The starting design was a 65-residue minibinder whose three helices lay against a helix and neighbouring loops of its target, a DUF192 domain-containing protein from Bacillales.

Target sequence: MQVIDRQTNQLIVQDLKTAYTFWARLKGLMMTKSLSENAGLHIAPCPSIHTFFMTYSIDVIYLNERKEVIGIEENLSPGKIGRRFSGAKSVIELPAGRIREVSITAGQVLAFVNGENEQVS

Starting sequence: NKEEEEYKILMAALPIIAILPVIRFGGNAEEAIKQVLKEYEKASKEERKEVIKMAEDLIKKAKEQ

Modelled complex:
Amino acid sequence: MQVIDRQTNQLIVQDLKTAYTFWARLKGLMMTKSLSENAGLHIAPCPSIHTFFMTYSIDVIYLNERKEVIGIEENLSPGKIGRRFSGAKSVIELPAGRIREVSITAGQVLAFVNGENEQVS
Amino acid sequence: NKEEEEYKILMAALPIIAILPVIRFGGNAEEAIKQVLKEYEKASKEERKEVIKMAEDLIKKAKEQ
């Protein structure tokens, strides 16, 4: 499953992983060695994040219920608590540097699509 | 027995496991503990084994810090 900018079709995440069950949301990326450069983790419902028990930095985008980007954090190091953004309902965790590489900004509305360009949510 | 041992491991990890949902999802520690125990009781045998492995890893990592 991929994530694109709904208006421009710009690729945001090529290989989206999901954490939607209680245990998956609780675990997140804790105790993993890395996050692949083409991957991201969508955690939902999840209004905020932490990086305790991680060994690498990540980029974070915060989404409202319409999958609109309402906040970002770049290069969030291990052992931190992320910022709170009013209206955040879920997050996508990305490899450090991905936000800059793709120029993700607040206001973008995202689409989650399969490899056939069919919108999933 | 084996289930009693697993429950003891879960209970030992509860301070770590309960605080993380409060940070991530909000609420308070008492509600988080109740949710963790409720979800553990609902979990399949295989899910419980995975949760116990996570609990053991968290306890070990916490001691290293």
């Amino acid at each position: 499953m991929q994530v694109i900018d709904r208006q421009t079709n710009q690729l945001i995440v090529q290989d989206l992983k999901t954490a939607y069950t209680f245990w998956a949301r609780l675990k997140g990326l804790m105790m993993t060695k890395s996050l692949s450069e083409n991957a991201g983790l969508h955690i939902a419902p999840c209004p905020s994040i932490h990086t305790f028990f991680m060994t690498y930095s990540i980029d974070v985008i915060y989404l409202n219920e319409r999958k609109e980007v309402i906040g970002i954090e770049e290069n969030l190091s291990p052992g931190k608590i992320g910022r709170r953004f009013s209206g955040a309902k879920s997050v996508i965790e990305l490899p450090a540097g991905r936000i800059r590489e793709v120029s993700i900004t607040a206001g973008q509305v995202l689409a989650f699509v399969n490899g056939e360009n069919e919108q999933v949510s | 027995n084996k289930e009693e041992e697993e429950y003891k491991i879960l209970m030992a990890a509860l301070p770590i496991i309960a605080i993380l949902p409060v940070i991530r999802f909000g609420g308070n520690a008492e509600e988080a503990i109740k949710q963790v125990l409720k979800e553990y009781e609902k979990a399949s045998k295989e899910e419980r084994k995975e949760v116990i492995k996570m609990a053991e890893d968290l306890i070990k990592k916490a001691k290293e810090q």

On binder helix 1, I16, L20 and I23 met target loop residues including H50, F52 and F53, while R24 and F25 lay by target R25 and C46. Helix 2 covered target F22 and W23, and helix 3 ran from target W23 past M31 to F53. All structures and outcomes were computed rather than measured, with each edit's effect inferred from the predicted interface.

The first candidate, K61A, was predicted to bind the target more tightly than the starting design. On helix 3, lysine had rested against target M31 and F53, whereas alanine touched only F53. A long, charged side chain may have been a burden beside these nonpolar residues. The edit was kept.

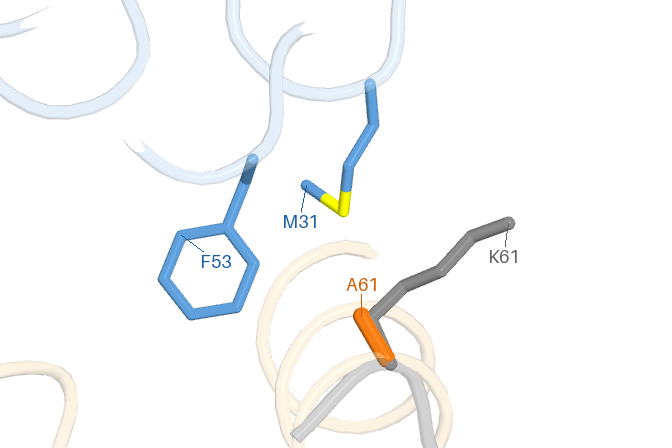
K61A beside target M31 and F53, with the old side chain gray, the new one orange and target residues blue. Only one of the repeated predictions is pictured each time, with dashes for its possible hydrogen bonds; some don't hold up in repeat predictions, and the text doesn't count them.

The E39T variant was expected to associate far less readily than the best design so far. E39 on helix 2 had lain against target F22 and W23, and with threonine the binder could not be placed reliably. The short, branched side chain perhaps lacked the reach to cover those rings.

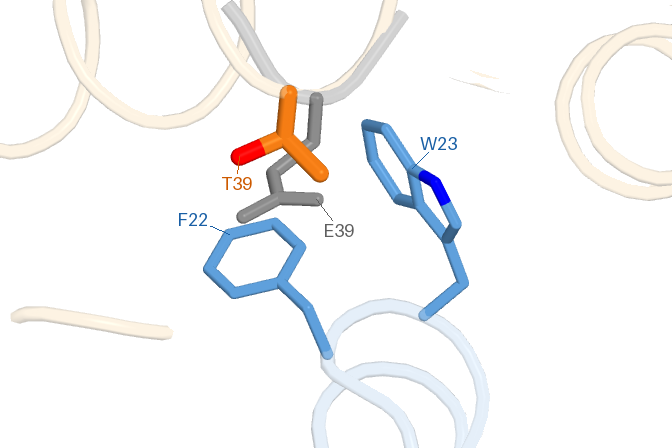
E39T with target F22 and W23.

The I33V+V36I+I59Q candidate engaged the target, as modelled, about as strongly as the best design so far. On helix 2, isoleucine preserved the contacts of V36 with target F22 and W23, suggesting room for an extra carbon. Binder positions 33 and 59 had no consistent contact before or after. None of the edits was retained.

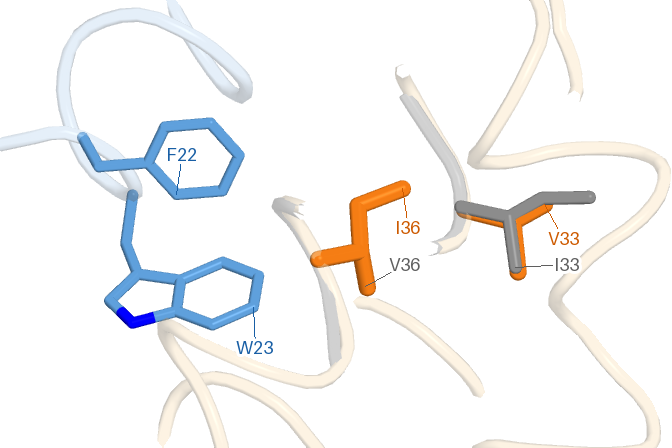
V36I and I33V with target F22 and W23.

With E30D+V36L+A62V, the binder was predicted to bind worse. L36 still met target F22 and W23, V62 settled against target F53, and binder R24 gained a hydrogen bond to the backbone of target S48. However, binder F25 lost target C46 and binder L58 lost target M30. The interface may have shifted unfavorably, though no single edit could be blamed.

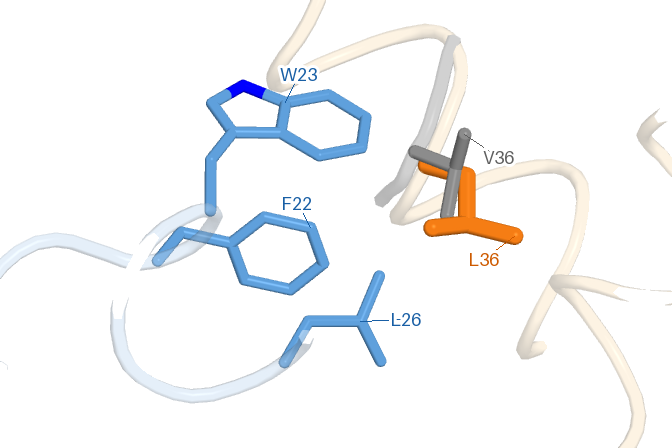
V36L with target F22, W23 and L26.

When R24M+L58V+A62I was tried, computed binding rose. M24 on helix 1 sat against target C46 and H50, as arginine had, with a main-chain hydrogen bond to target S48. On helix 3, V58 kept target M31 and F53 but gave up M30, which binder M54 picked up, and I62 made no lasting contact. Binder I23 also gained a backbone hydrogen bond to target R84. All three edits were carried forward, their contributions unresolved by this candidate.

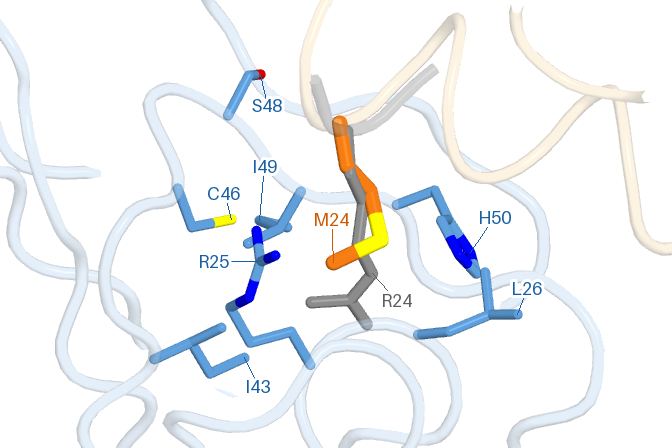
R24M among target R25, L26, I43, C46, S48, I49 and H50.

Introducing I16E+E39M+M54Y made the binder a far looser predicted partner. The edits placed a charge where I16 had met target F53, removed the glutamate beside target F22 and W23, and put a bulky ring where M54 had met target K27 and M30. No dependable binding arrangement emerged, and any of these changes could have been responsible.

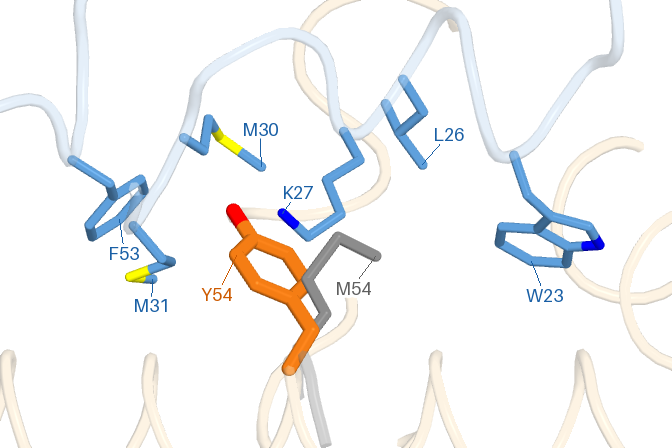
M54Y laid onto the earlier design's pose, with target W23, L26, K27, M30, M31 and F53.

The reversion M24R was predicted to bind far more loosely. Arginine formed hydrogen bonds to target H50 and the backbone of target R25, while contact with target L26 passed from binder L20 to M54. This isolated methionine as valuable in this background, possibly because the new bonds did not repay the cost of partly burying a charge.

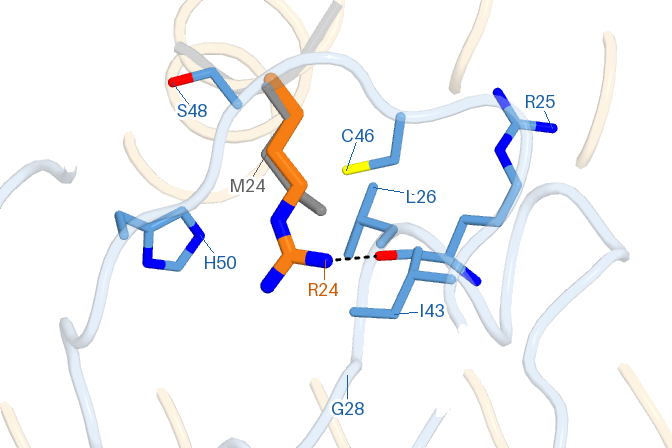
M24R among target R25, L26, G28, I43, C46, S48 and H50.

The E39M variant was expected to associate far less readily than the best design so far. As with threonine, the binder found no well-defined position, so this edit alone could have accounted for the loss with I16E+E39M+M54Y. Since methionine is long, reach alone seemed insufficient beside target F22 and W23. The carboxylate probably mattered, although the contacts did not show why.

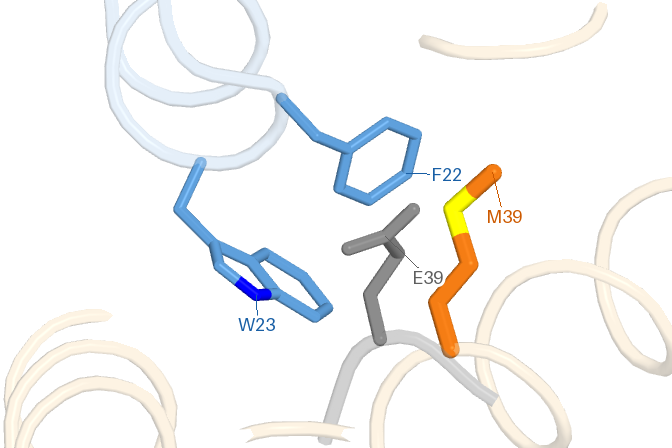
E39M with target F22 and W23.

The F25L candidate engaged the target less strongly in the prediction. Phenylalanine on helix 1 had pressed against target R25 and C46, but leucine only grazed target R25, P45, P47 and R84. Binder M54 gained target L26, which apparently did not make up for losing the broad aromatic face.

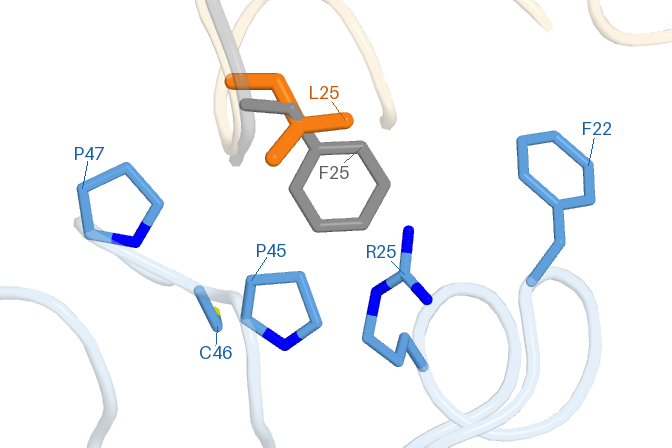
F25L with target F22, R25, P45, C46 and P47.

With D57K, the binder was predicted to bind worse. This helix 3 position touched target M31 either way, but binder M54 lost its contact with target K27. Replacing a negative charge with a positive one may have been unfavorable near that target lysine.

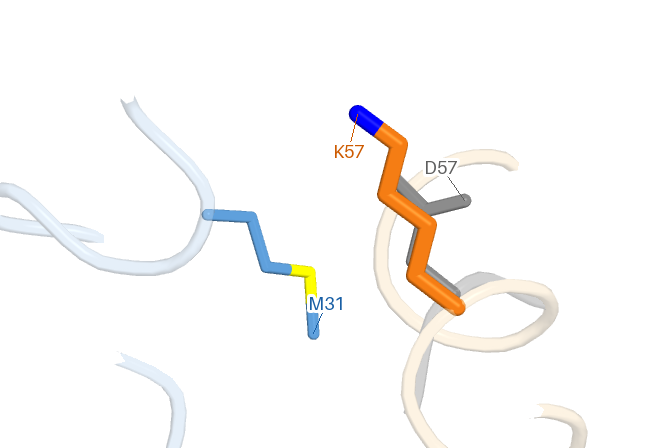
D57K beside target M31.

When P21A was tried, computed binding rose. Proline had rested on target L26, which alanine merely brushed. Nearby, binder L20 exchanged target L26 for F52 and F53, and binder F25 exchanged target C46 for F22. Proline lacks the amide hydrogen needed for regular helical bonding, so its removal may have let helix 1 settle against the target's aromatic rings. The edit was kept.

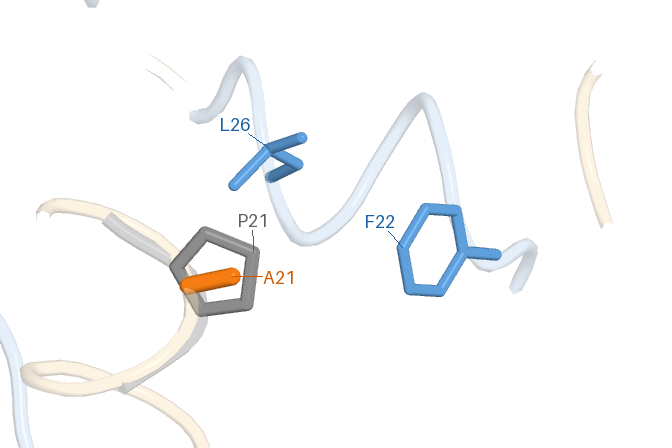
P21A with target F22 and L26.

Introducing Y40F left the binder an essentially unchanged partner, as modelled. Either ring on helix 2 lay against target W23, suggesting that the hydroxyl added little. Tyrosine stayed.

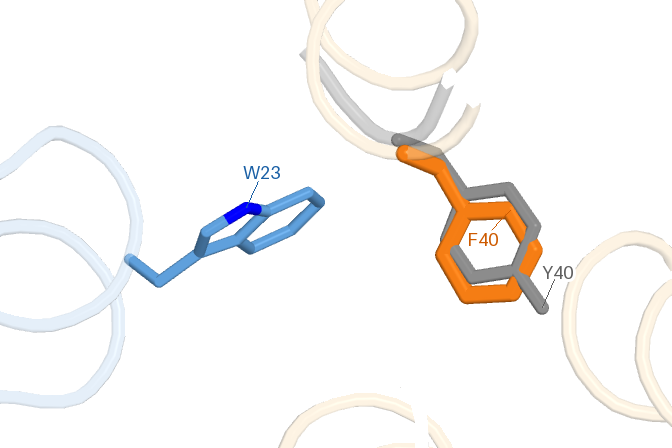
Y40F beside target W23.

The reversion V58L was predicted to bind much like the best design so far. Leucine added target M30 to the contacts with M31 and F53, while binder M24 lost target C46. Either aliphatic side chain seemed to suit this part of helix 3, and valine remained.

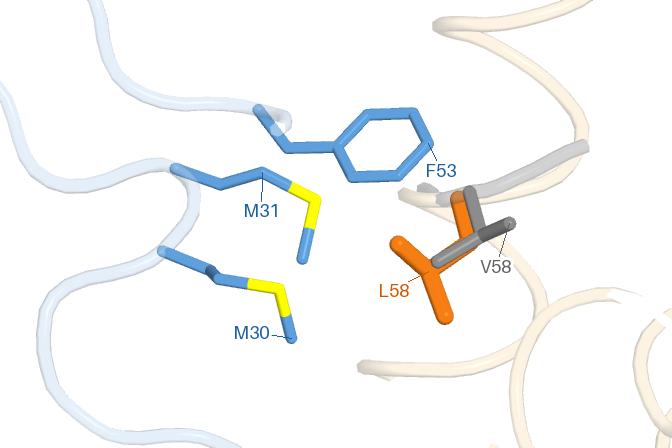
V58L with target M30, M31 and F53.

The F25R variant was expected to associate less readily. The binder's phenylalanine had by now covered target F22, R25 and L26, whereas arginine only skimmed F22. Binder M24 also lost target C46, and binder M54 lost target W23. Together with F25L, this suggested that neither a smaller hydrophobic group nor a long, charged one could replace the ring.

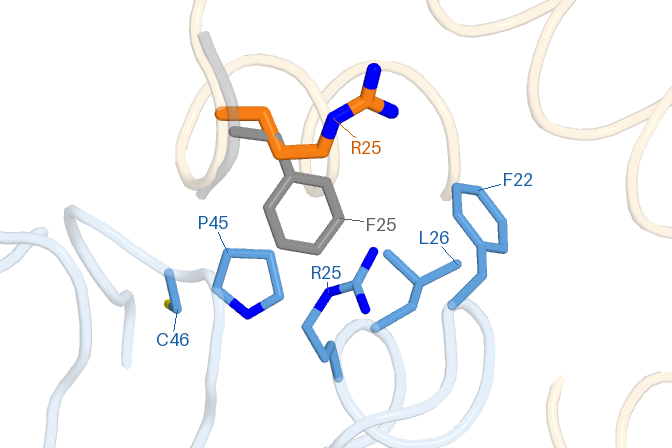
F25R with target F22, R25, L26, P45 and C46.

The V51F candidate engaged the target less strongly, as modelled. Both side chains reached target W23 from helix 3, so the contacts left the decline unexplained. The larger ring may have crowded a space that valine already filled.

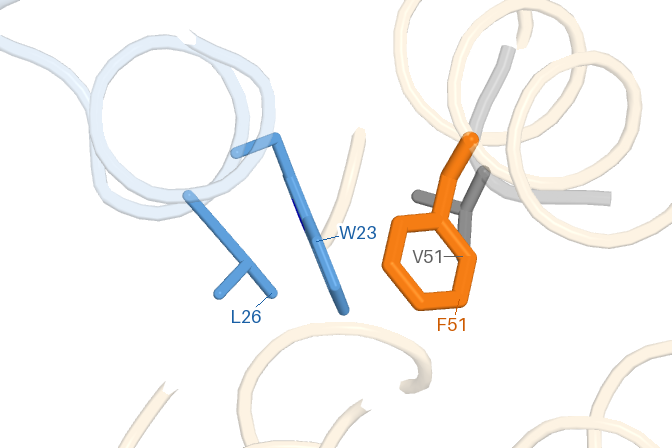
V51F with target W23 and L26.

With M24R made again, the binder was predicted to bind about as well as the best design so far. Arginine kept methionine's contacts with target L26, C46 and H50 and hydrogen-bonded to the backbone of target R25 and L26, while binder M54 lost target W23. Only P21A separated this candidate from the earlier, far poorer reversion, so removing proline may have helped helix 1 accommodate arginine. Methionine was retained.

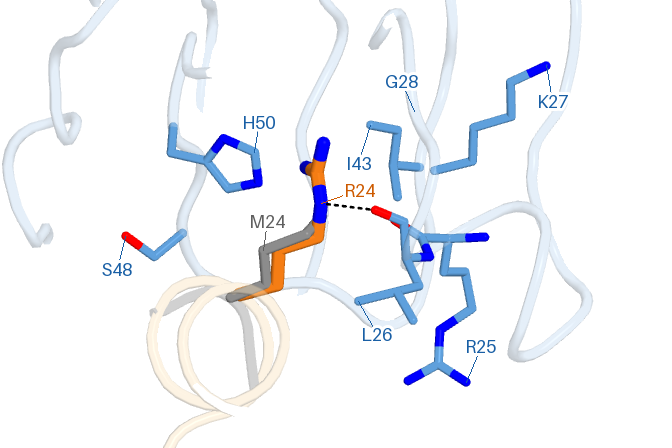
M24R among target R25, L26, K27, G28, I43, S48 and H50.

When I16V was tried, computed binding held roughly steady. The smaller side chain on helix 1 still reached target F53, although binder V58 lost contact with that ring. Isoleucine's extra carbon appeared dispensable, but the edit was not adopted.

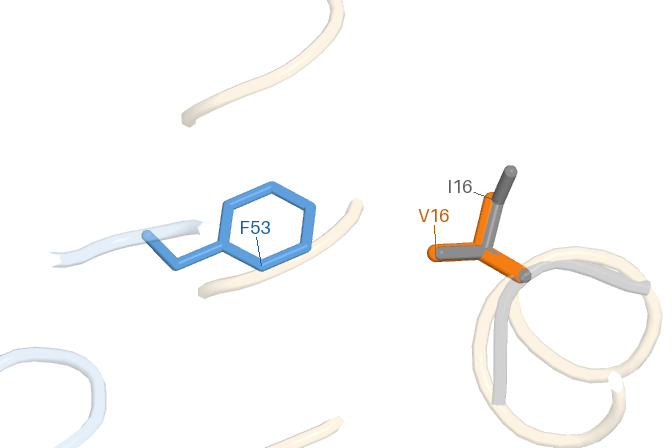
I16V beside target F53.

Introducing M11L gave a partner of about the same predicted strength. Neither side chain at this helix 1 position made persistent contact with the target, consistent with a conservative exchange outside the interface. Methionine stayed.

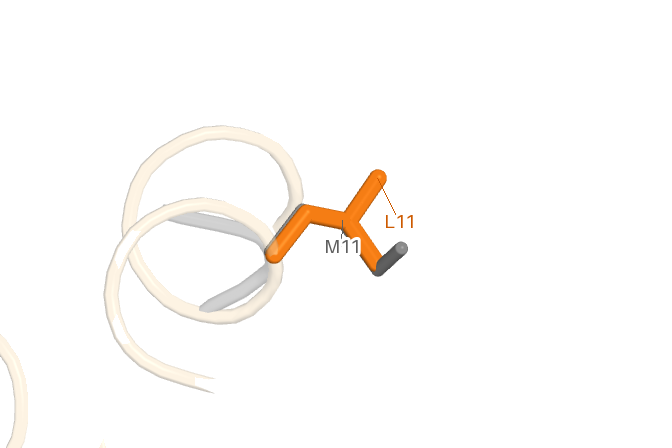
M11L, with no target residue near enough to be drawn.

The I17L candidate was predicted to bind more tightly. Isoleucine on helix 1 had scarcely reached target L26, whereas leucine packed against it. The two are equal in size, but leucine branches farther from the backbone and favors helices more, and either property may have helped. The edit was kept.

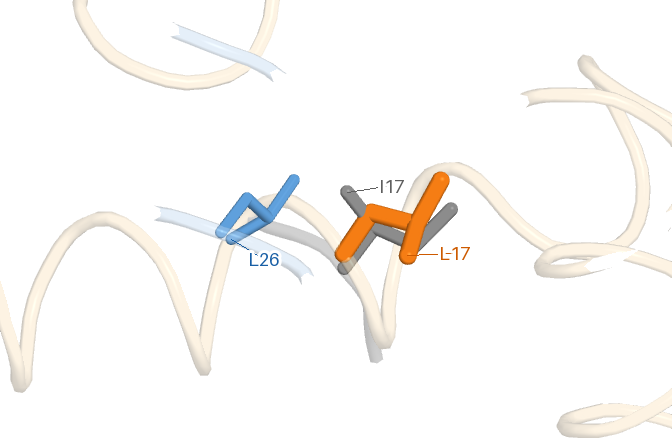
I17L beside target L26.

That candidate was the best overall, carrying I17L+P21A+R24M+L58V+K61A+A62I. It was predicted to bind far better than the starting design, and its interface was modelled with confidence.

Final sequence: NKEEEEYKILMAALPILAILAVIMFGGNAEEAIKQVLKEYEKASKEERKEVIKMAEDVIKAIKEQ

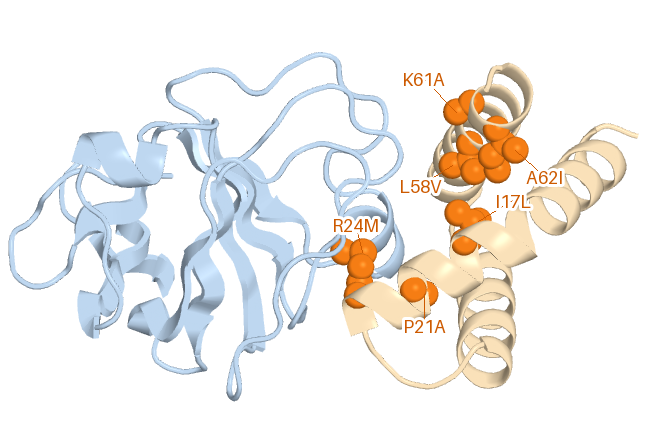
The final complex, with the target pale blue, the binder pale orange and side chains that differ from the start as orange spheres.

Overall, the predictions favored a largely nonpolar binding face. On helix 1, this meant leucine at 17 against target L26, alanine rather than proline at 21, and phenylalanine at 25 over target F22, R25 and L26. Binder L20 and I23, never varied, covered target H50 and F52, and either isoleucine or valine served at 16. Methionine at 24 fitted against target I43, C46 and H50, with arginine matching it only once proline was gone.

Around target W23, the predictions favored glutamate at binder position 39, valine or isoleucine at 36 and a compact valine at 51, and accepted either tyrosine or phenylalanine at 40. Around target M31 and F53, they favored aspartate at binder position 57, valine or leucine at 58 and alanine at 61. The changes to avoid were lysine at 57 or 61, a bulky ring at 51, loss of the ring at 25 and, with an especially large predicted cost, replacement of E39 by threonine or methionine.